# Shaping a minibinder for a Thiothrix DUF1877 protein

The starting design is a 64-residue minibinder that lays three strands against a surface made mostly of loops. That surface belongs to the target, a DUF1877 family protein from an unclassified Thiothrix.

Starting design: MKPFKVKFRGSVLRFIEREDEDGEIYYRVWEIPLRDTPPLFPNGSERLSPEEVAELIAELKRRQ

Target: MCLDISTIGDANTGILLQYPRLVWDIVFPQYSNLLTTRNEYSPEENMGSGLLHRNSFEPEPVTFKESLGEYWHGLHYLMCQEVWCGSLPDAFLIDGGEFVGDVDVGYGPARVFTAKEVEGIARSVLRKTRRDLTTSFDASKMLDFDIYPQIWDNENALATCLERFSSLQAFLKNAVDNQLGMVLYLSRRD

The two are predicted to dock like this:
């Protein structure tokens, strides 16, 4: 299970929540036409217009993407000191935002946060340091708590968490600087 | 929509409240496997009524 993240403008968040199958344009853009064929047509097209209307996103001037790989649950624990709970904004990896319909993109639907919500998340996450996360890291406790994926005694586990954390901070800064929201989802590894 | 989570053995069940066209409440339940354990839902999710959710939660508590 990998956590993947992409920025999205608030106008497109509105379109995505109205037409959830458009999430495939974000998740698998090279296959989106095949996956979203049934979403090409508005329900209004079936009310006698005689013309088919394809739903699509507005152009995004810039898009940023990131993957936390399998380290998302570990990063949640290091930021919140909670296994499966925690308060927003810090619990955002596992909680909060709005679900994108019932479209299963791997391990359930994607979640979307507005640009304003991303600002709140970034204010908290960007203040955290690698030292803060190192202080919270405890391989034995993380294994005992069943934190996914049970790799916390590996020699590189902390170093990889810190690298992913730095990448997450860079992603959030880019999103804030461009007034963007974000879409998060648990993908299958392949 | 006010999701909640229930941990059961090697999985977390995520309950997403929905409203149908008639205004009736139902839940979409998603299974998130944290370990390699037999799934509760063969397809990874189910649609449940509020009564079925209450019965499921009671049954899971009995099994723990």
């Amino acid at each position: 299970m990998c956590l993947d993240i992409s920025t999205i403008g608030d106008a497109n968040t509105g379109i995505l929540l109205q037409y959830p199958r458009l999430v495939w344009d974000i998740v698998f853009p090279q296959y989106s036409n095949l996956l979203t064929t049934r979403n090409e047509y508005s329900p209004e097209e079936n009310m006698g217009s005689g013309l088919l209307h394809r739903n699509s996103f507005e152009p995004e001037p810039v898009t940023f993407k990131e993957s936390l790989g399998e380290y998302w649950h570990g990063l949640h624990y290091l930021m919140c000191q909670e296994v499966w709970c925690g308060s927003l904004p810090d619990a955002f990896l596992i909680d909060g935002g709005e679900f994108v319909g019932d479209v299963d993109v791997g391990y359930g639907p994607a979640r979307v946060f507005t640009a304003k919500e991303v600002e709140g998340i970034a204010r908290s996450v960007l203040r955290k340091t690698r030292r803060d996360l190192t202080t919270s890291f405890d391989a034995s406790k993380m294994l005992d708590f069943d934190i996914y994926p049970q790799i916390w005694d590996n020699e590189n586990a902390l170093a990889t968490c810190l690298e992913r954390f730095s990448s997450l901070q860079a992603f959030l800064k880019n999103a804030v600087d461009n007034q963007l929201g974000m879409v998060l989802y648990l993908s299958r590894r392949d | 929509m006010k999701p909640f989570k229930v941990k059961f053995r090697g999985s977390v069940l995520r309950f997403i409240e929905r409203e149908d066209e008639d205004g009736e409440i139902y839940y979409r339940v998603w299974e998130i496997p944290l370990r390699d354990t037999p799934p509760l839902f063969p397809n990874g999710s189910e649609r449940l009524s509020p009564e079925e959710v209450a019965e499921l939660i009671a049954e899971l508590k009995r099994r723990q």

The binder's Lys5, Val12 and Leu34 gather around target Trp84, while its Pro3, Arg14 and Ile16 meet target Phe99. Binder Arg18 and Trp30 engage the target loop from Gly101 to Pro109, and binder Arg35 reaches target Asp146.

All structures and outcomes here are computed, not measured, with each effect drawn from a comparison of predicted interfaces. Each design is built from and compared with the best so far, called the reference.

## 1. What do I16R and I32V do?

Binder Ile16 rests on target Phe99, and binder Ile32 on target Met1. With both replaced, the design scores below the reference and is set aside. The model cannot place it reliably, so contacts offer no explanation, though both replacements remove hydrophobic surface that may matter.

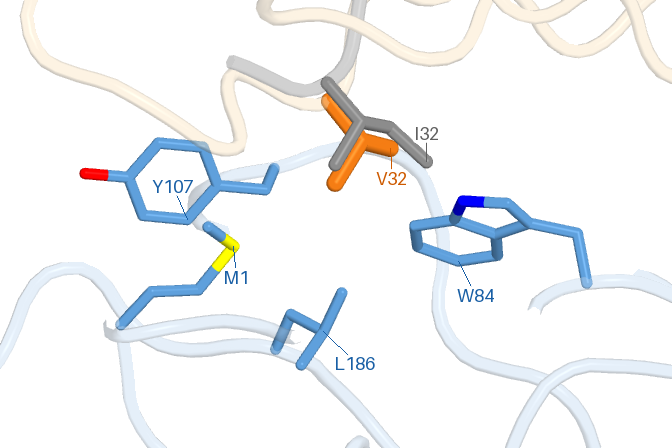
I32V near target Met1, Trp84, Tyr107 and Leu186, with the old side chain gray, the new one orange and target residues blue. These views use one predicted model apiece and draw its polar contacts as dashes; the text goes by what most predictions agree on, which may be fewer bonds.

## 2. How do K5F and I32L fare?

On the first strand, binder Lys5 touches target Trp84 and forms a salt bridge with Asp95. On the third, Ile32 meets target Met1. By the model, this design is far more likely to bind, and it becomes the reference.

Phe5 lies against target Trp84 and Ile94, while Leu32 keeps target Met1 and adds Tyr107 and Leu186. Binder Arg14 leaves target Phe99 and hydrogen-bonds to the Tyr107 backbone. Broader hydrophobic packing probably outweighs the lost salt bridge, though neither replacement can be credited alone.

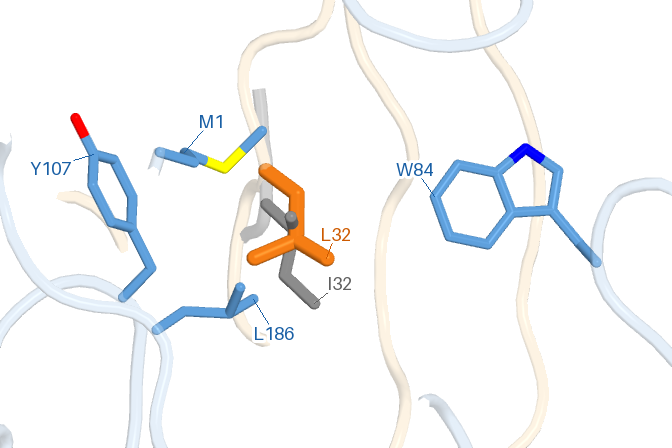
I32L beside target Met1, Trp84, Tyr107 and Leu186.

## 3. What follows from R18Q and R28E?

Binder Arg18 hydrogen-bonds to the backbone of target Gly101 and pairs with Asp102, which binder Arg28 only grazes. The result scores below the reference. Gln18 finds no lasting partner, and Glu28 puts a negative charge near target Asp102. Lost attraction and new repulsion could both contribute.

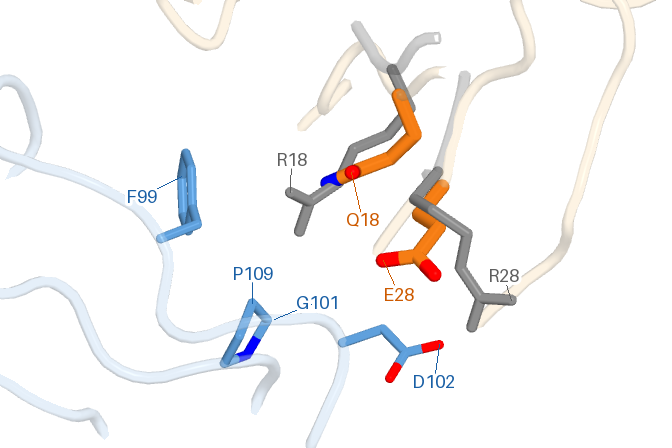
R18Q and R28E with target Gly101 and Asp102.

## 4. Where do R18L and W30R lead?

Binder Arg18 holds target Gly101 and Asp102, and binder Trp30 covers target Asp104, Gly108 and Pro109. Replacing them makes binding far less likely, by the model.

Leu18 touches target Asp102 but cannot make arginine's polar bonds. Arg30 gains a salt bridge to target Asp104 and a hydrogen bond to the Gly106 backbone, yet sits near the target's positive Arg188. These new bonds apparently do not make up for the lost ring packing and Gly101 bond.

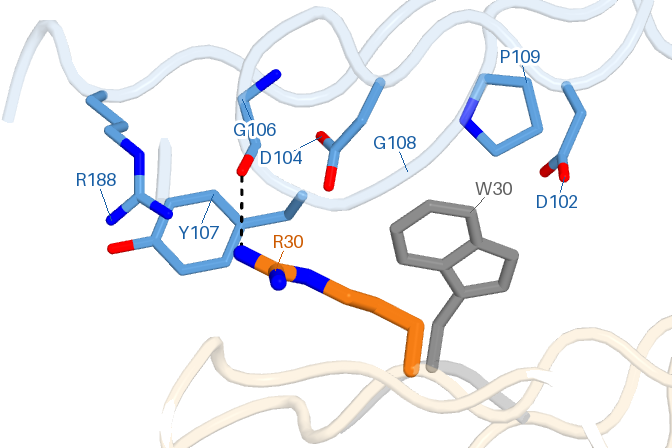
W30R among target Asp104, Gly106, Tyr107 and Arg188.

## 5. What happens with F5K and W30Y?

Binder Phe5 leans on target Trp84 and Ile94, and binder Trp30 on target Asp104, Gly108 and Pro109. This pair scores far below the reference.

Lys5 regains its salt bridge with target Asp95 but gives up Ile94, and binder Leu32 loses target Leu186. Since Tyr30 keeps the same partners as tryptophan, suspicion falls on position 5, although the tyrosine's hydroxyl could also carry a cost.

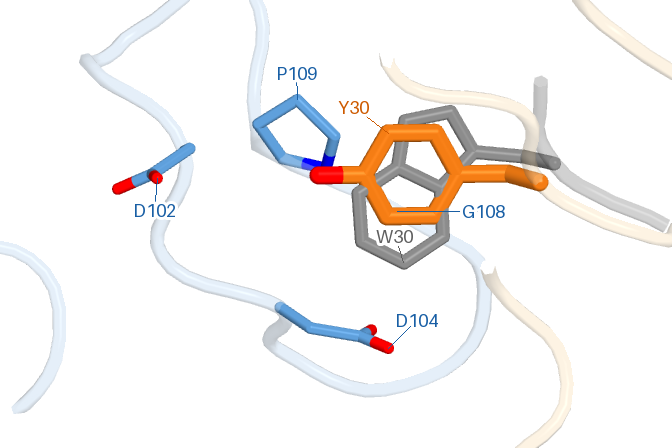
W30Y next to target Asp104, Gly108 and Pro109.

## 6. How does the model treat F5V and R14K?

Binder Phe5 contacts target Trp84 and Ile94, while Arg14, on the second strand, bonds to the backbone of target Tyr107. The model rates the design far less likely to bind and gives it no dependable placement. Valine may be too short to stand in for the ring, and lysine offers fewer hydrogen-bonding directions than arginine.

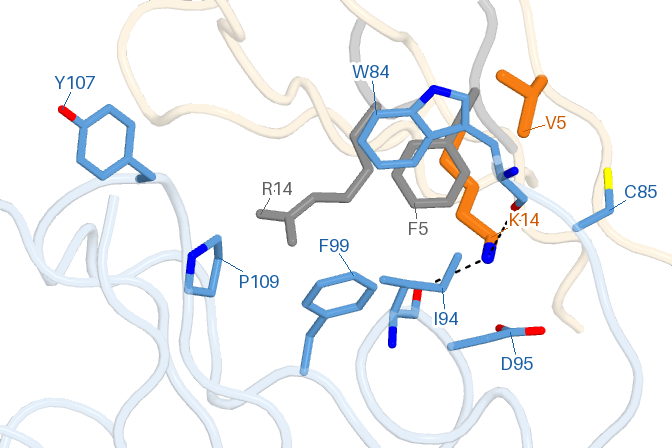
F5V and R14K with target Trp84, Ile94, Phe99 and Tyr107.

## 7. What comes of L32M and P33Y?

Binder Leu32 and Pro33 both touch target Met1 and Tyr107, and the leucine also reaches Leu186. The design scores far below the reference, and its position on the target is uncertain. A flexible methionine and a bulky tyrosine may fit poorly where leucine and a rigid proline sit.

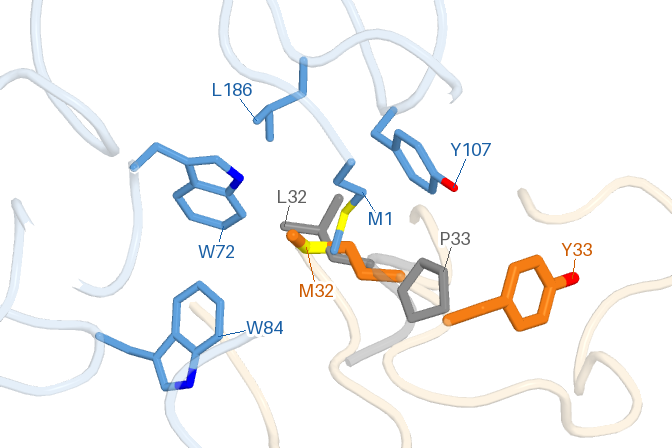
L32M and P33Y near target Met1, Trp72, Tyr107 and Leu186.

## 8. What is the effect of R14T and R35H?

Binder Arg14 bonds to the backbone of target Tyr107. Arg35, in a binder loop, pairs with target Asp146 and touches Gln150. By the model, binding becomes far less likely.

Thr14 makes no consistent contact. His35 keeps both partners, with a hydrogen bond in place of the salt bridge. Shorter reach and the loss of positive charge near acidic target residues are plausible causes.

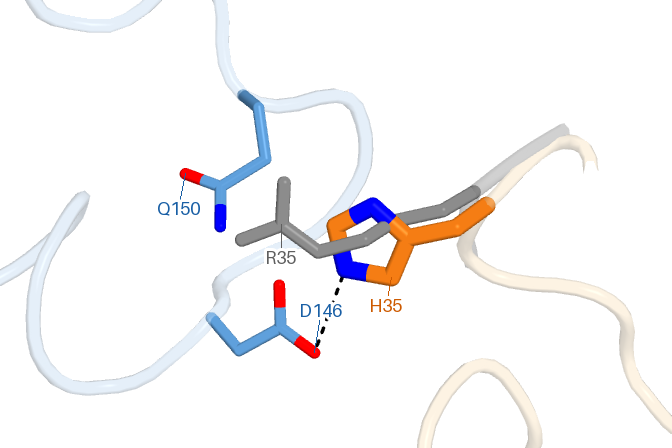
R35H with target Asp146 and Gln150.

## 9. How do P3S and V12A compare?

Binder Pro3 sits against target Asp95 and Phe99, and binder Val12 against target Trp84. This design scores above the reference and takes its place.

Ser3 still meets Phe99, and Ala12 still meets Trp84. Binder Arg14 moves its hydrogen bond from the backbone of target Tyr107 to that of Ile94 and returns to Phe99. The smaller residues may let the strands settle more comfortably, but their separate effects are unknown.

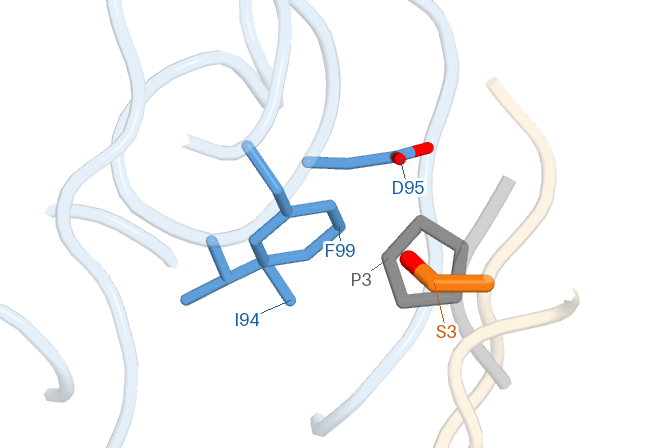
P3S beside target Ile94, Asp95 and Phe99.

## 10. What do R18V and L34F change?

Binder Arg18 bonds with target Gly101 and Asp102, while binder Leu34 rests on target Trp84 and Tyr148. Together the replacements score far below the reference.

The binder shifts on the target. Val18 has no stable partner, Phe34 moves to target Gln150, and binder Arg35 loses its salt bridge to target Asp146. The larger ring may displace the binder, which also lacks Arg18 to steady it.

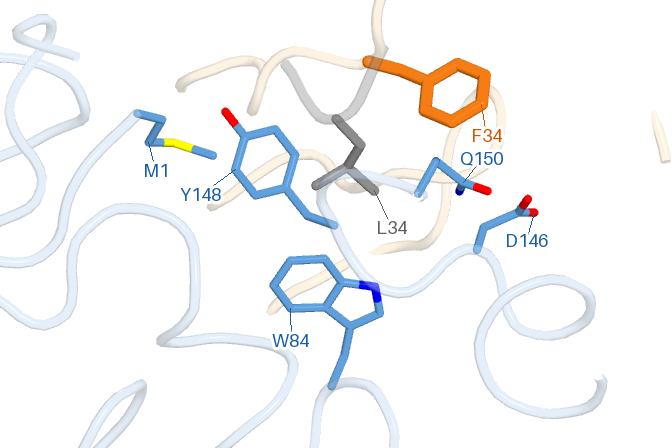
L34F among target Trp84, Asp146, Tyr148 and Gln150.

## 11. What happens with M1R, R18Y and W30F?

The binder's Met1 touches target Phe99, its Arg18 holds target Gly101 and Asp102, and its Trp30 covers target Asp104, Gly108 and Pro109. The design is more likely to bind, by the model, and becomes the reference.

Arg1 and Phe30 keep their predecessors' contacts. Tyr18 preserves the Gly101 backbone hydrogen bond and lies along Gly101 and Asp102, while binder Arg28 takes over the Asp102 salt bridge. That division of labor may explain the gain, though none of the replacements is tested alone.

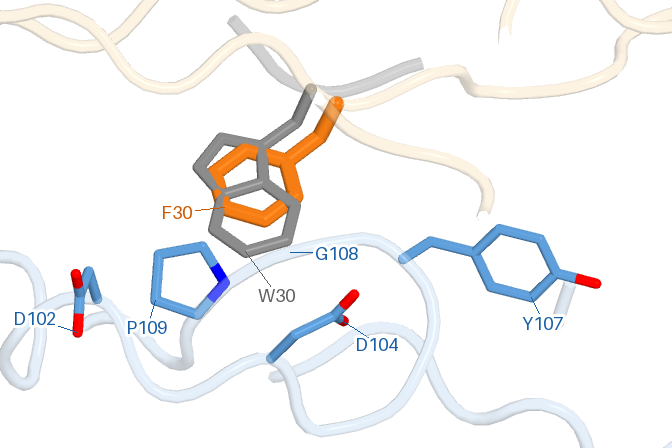
W30F against target Asp104, Gly108 and Pro109.

## 12. Where do R28L and V53A leave the design?

Binder Arg28 bonds to both the backbone and side chain of target Asp102. Val53, in the binder's helix, has no regular target contact. The design scores about level with the reference and is not carried forward. Leu28 still touches Asp102 and Ala53 remains uninvolved, suggesting that this salt bridge is dispensable or that packing compensates.

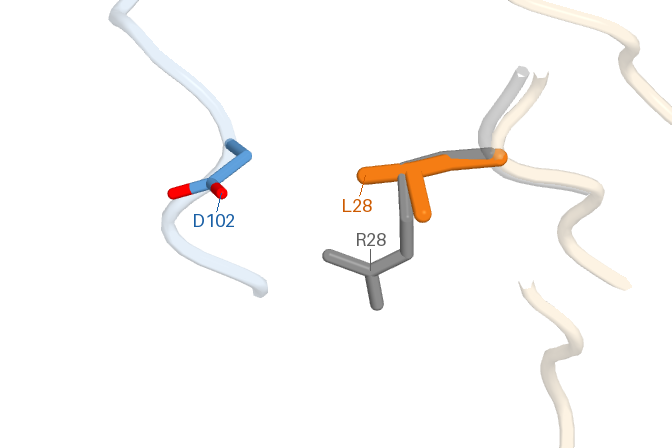
R28L next to target Asp102.

## 13. How do R14I, E31D and R35G fare?

Binder Arg14 bonds to the backbone of target Ile94 and lies on Phe99, close to the like-charged Arg111. Binder Glu31 brushes target Tyr107, and binder Arg35 pairs with target Asp146. The model finds this design far less likely to bind, with no trustworthy arrangement. Losing both arginines is the likeliest cause, as they are also replaced in design 8.

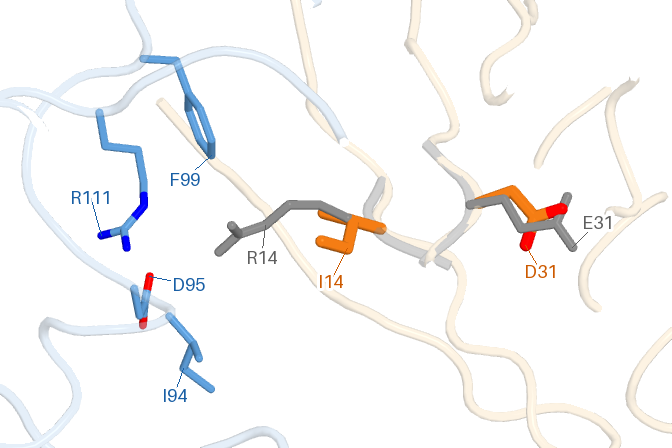
R14I and E31D laid onto the earlier design's pose, with target Ile94, Asp95, Phe99 and Arg111.

## 14. What follows from T37V and R63L?

Neither Thr37, in a binder loop, nor Arg63, in its helix, holds a contact with the target. Binding is about as likely as before, by the model, and the reference stays. Val37 and Leu63 also lie outside the interface, which probably explains the lack of change.

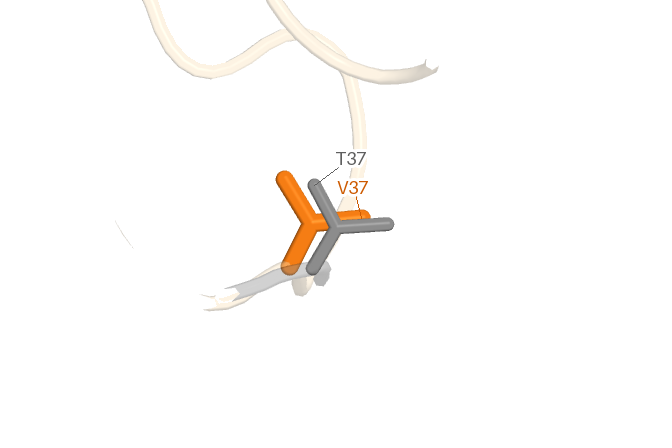
T37V, with no target residue close enough to draw.

## 15. What do Y18F, F30P and E31K do?

Binder Tyr18 bonds to target Gly101, binder Phe30 covers target Asp104, Gly108 and Pro109, and binder Glu31 skims target Tyr107. This combination scores far below the reference and cannot be placed with confidence. Phenylalanine lacks tyrosine's hydrogen-bonding hydroxyl, and proline removes an aromatic face and may distort the third strand. The part played by the charge reversal is unclear.

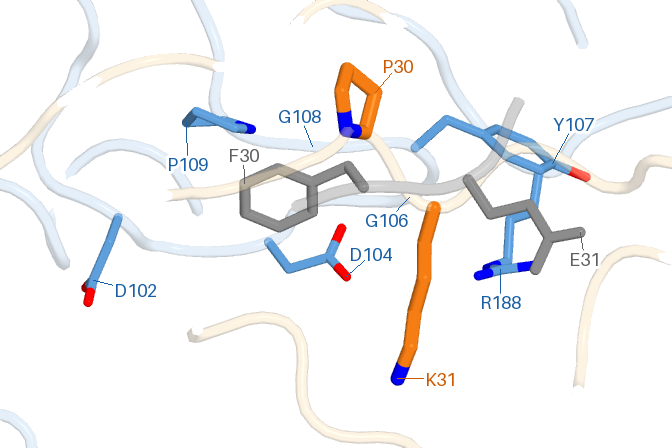
F30P and E31K laid onto the earlier design's pose, near target Asp104, Tyr107, Gly108 and Pro109.

## 16. What comes of L32I, P33L and L34Y?

Binder Leu32 nestles among target Met1, Trp84, Tyr107 and Leu186. Its neighbor Pro33 meets target Met1 and Tyr107, and Leu34 meets target Trp84 and Tyr148. Replacing all three leaves the design far less likely to bind, by the model.

Ile32 loses Tyr107, Leu33 only grazes target Met1, and Tyr34 loses Trp84. Binder Lys7 also parts from target Asp146. This stretch seems to depend on shape as well as hydrophobicity.

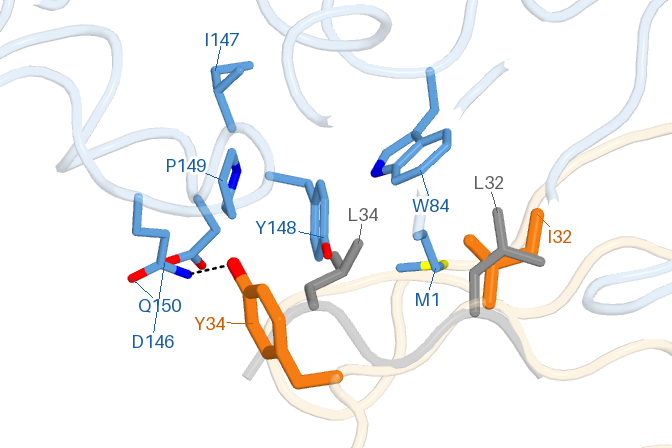
L32I and L34Y with target Met1, Trp84, Asp146 and Tyr148.

## What this target wants from a binder

The best overall is design 11, which scores far above the start and has a confidently predicted interface. It carries M1R, P3S, K5F, V12A, R18Y, W30F and I32L.

Final design: RKSFFVKFRGSALRFIEYEDEDGEIYYRVFELPLRDTPPLFPNGSERLSPEEVAELIAELKRRQ

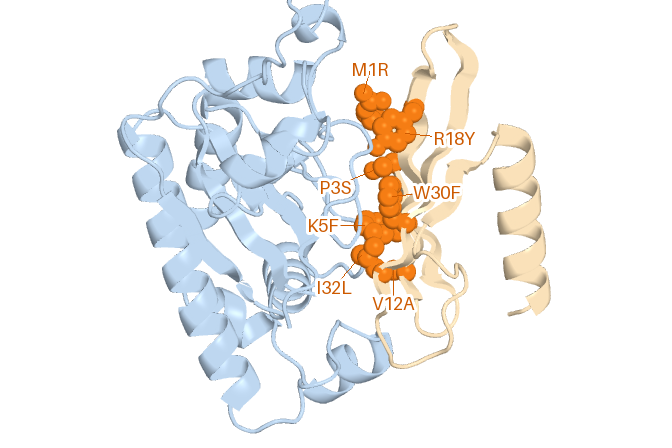
The final complex, with the target pale blue, the binder pale orange and side chains that differ from the start as orange spheres.

Because replacements come in groups, the preference at any single position is an inference. The predictions favor a closely fitted hydrophobic cluster around target Trp84, Ile94, Met1, Tyr107 and Leu186, supplied by binder Phe5, Leu32, Pro33 and Leu34. Small residues suit binder positions 3 and 12.

Along the target loop from Gly101 to Pro109, they favor an aromatic ring such as phenylalanine at binder position 30, and a long hydrogen-bond donor, tyrosine or arginine, at 18. They also favor keeping binder Arg14 to reach the target backbone and Arg35 to pair with target Asp146. Binder positions 37, 53 and 63 appear tolerant, and 28 accepts leucine.

The predictions weigh against lysine or valine at 5, larger residues at 33 and 34, an acidic residue facing target Asp102, and any design that gives up the Gly101 hydrogen bond or the aromatic ring at 30.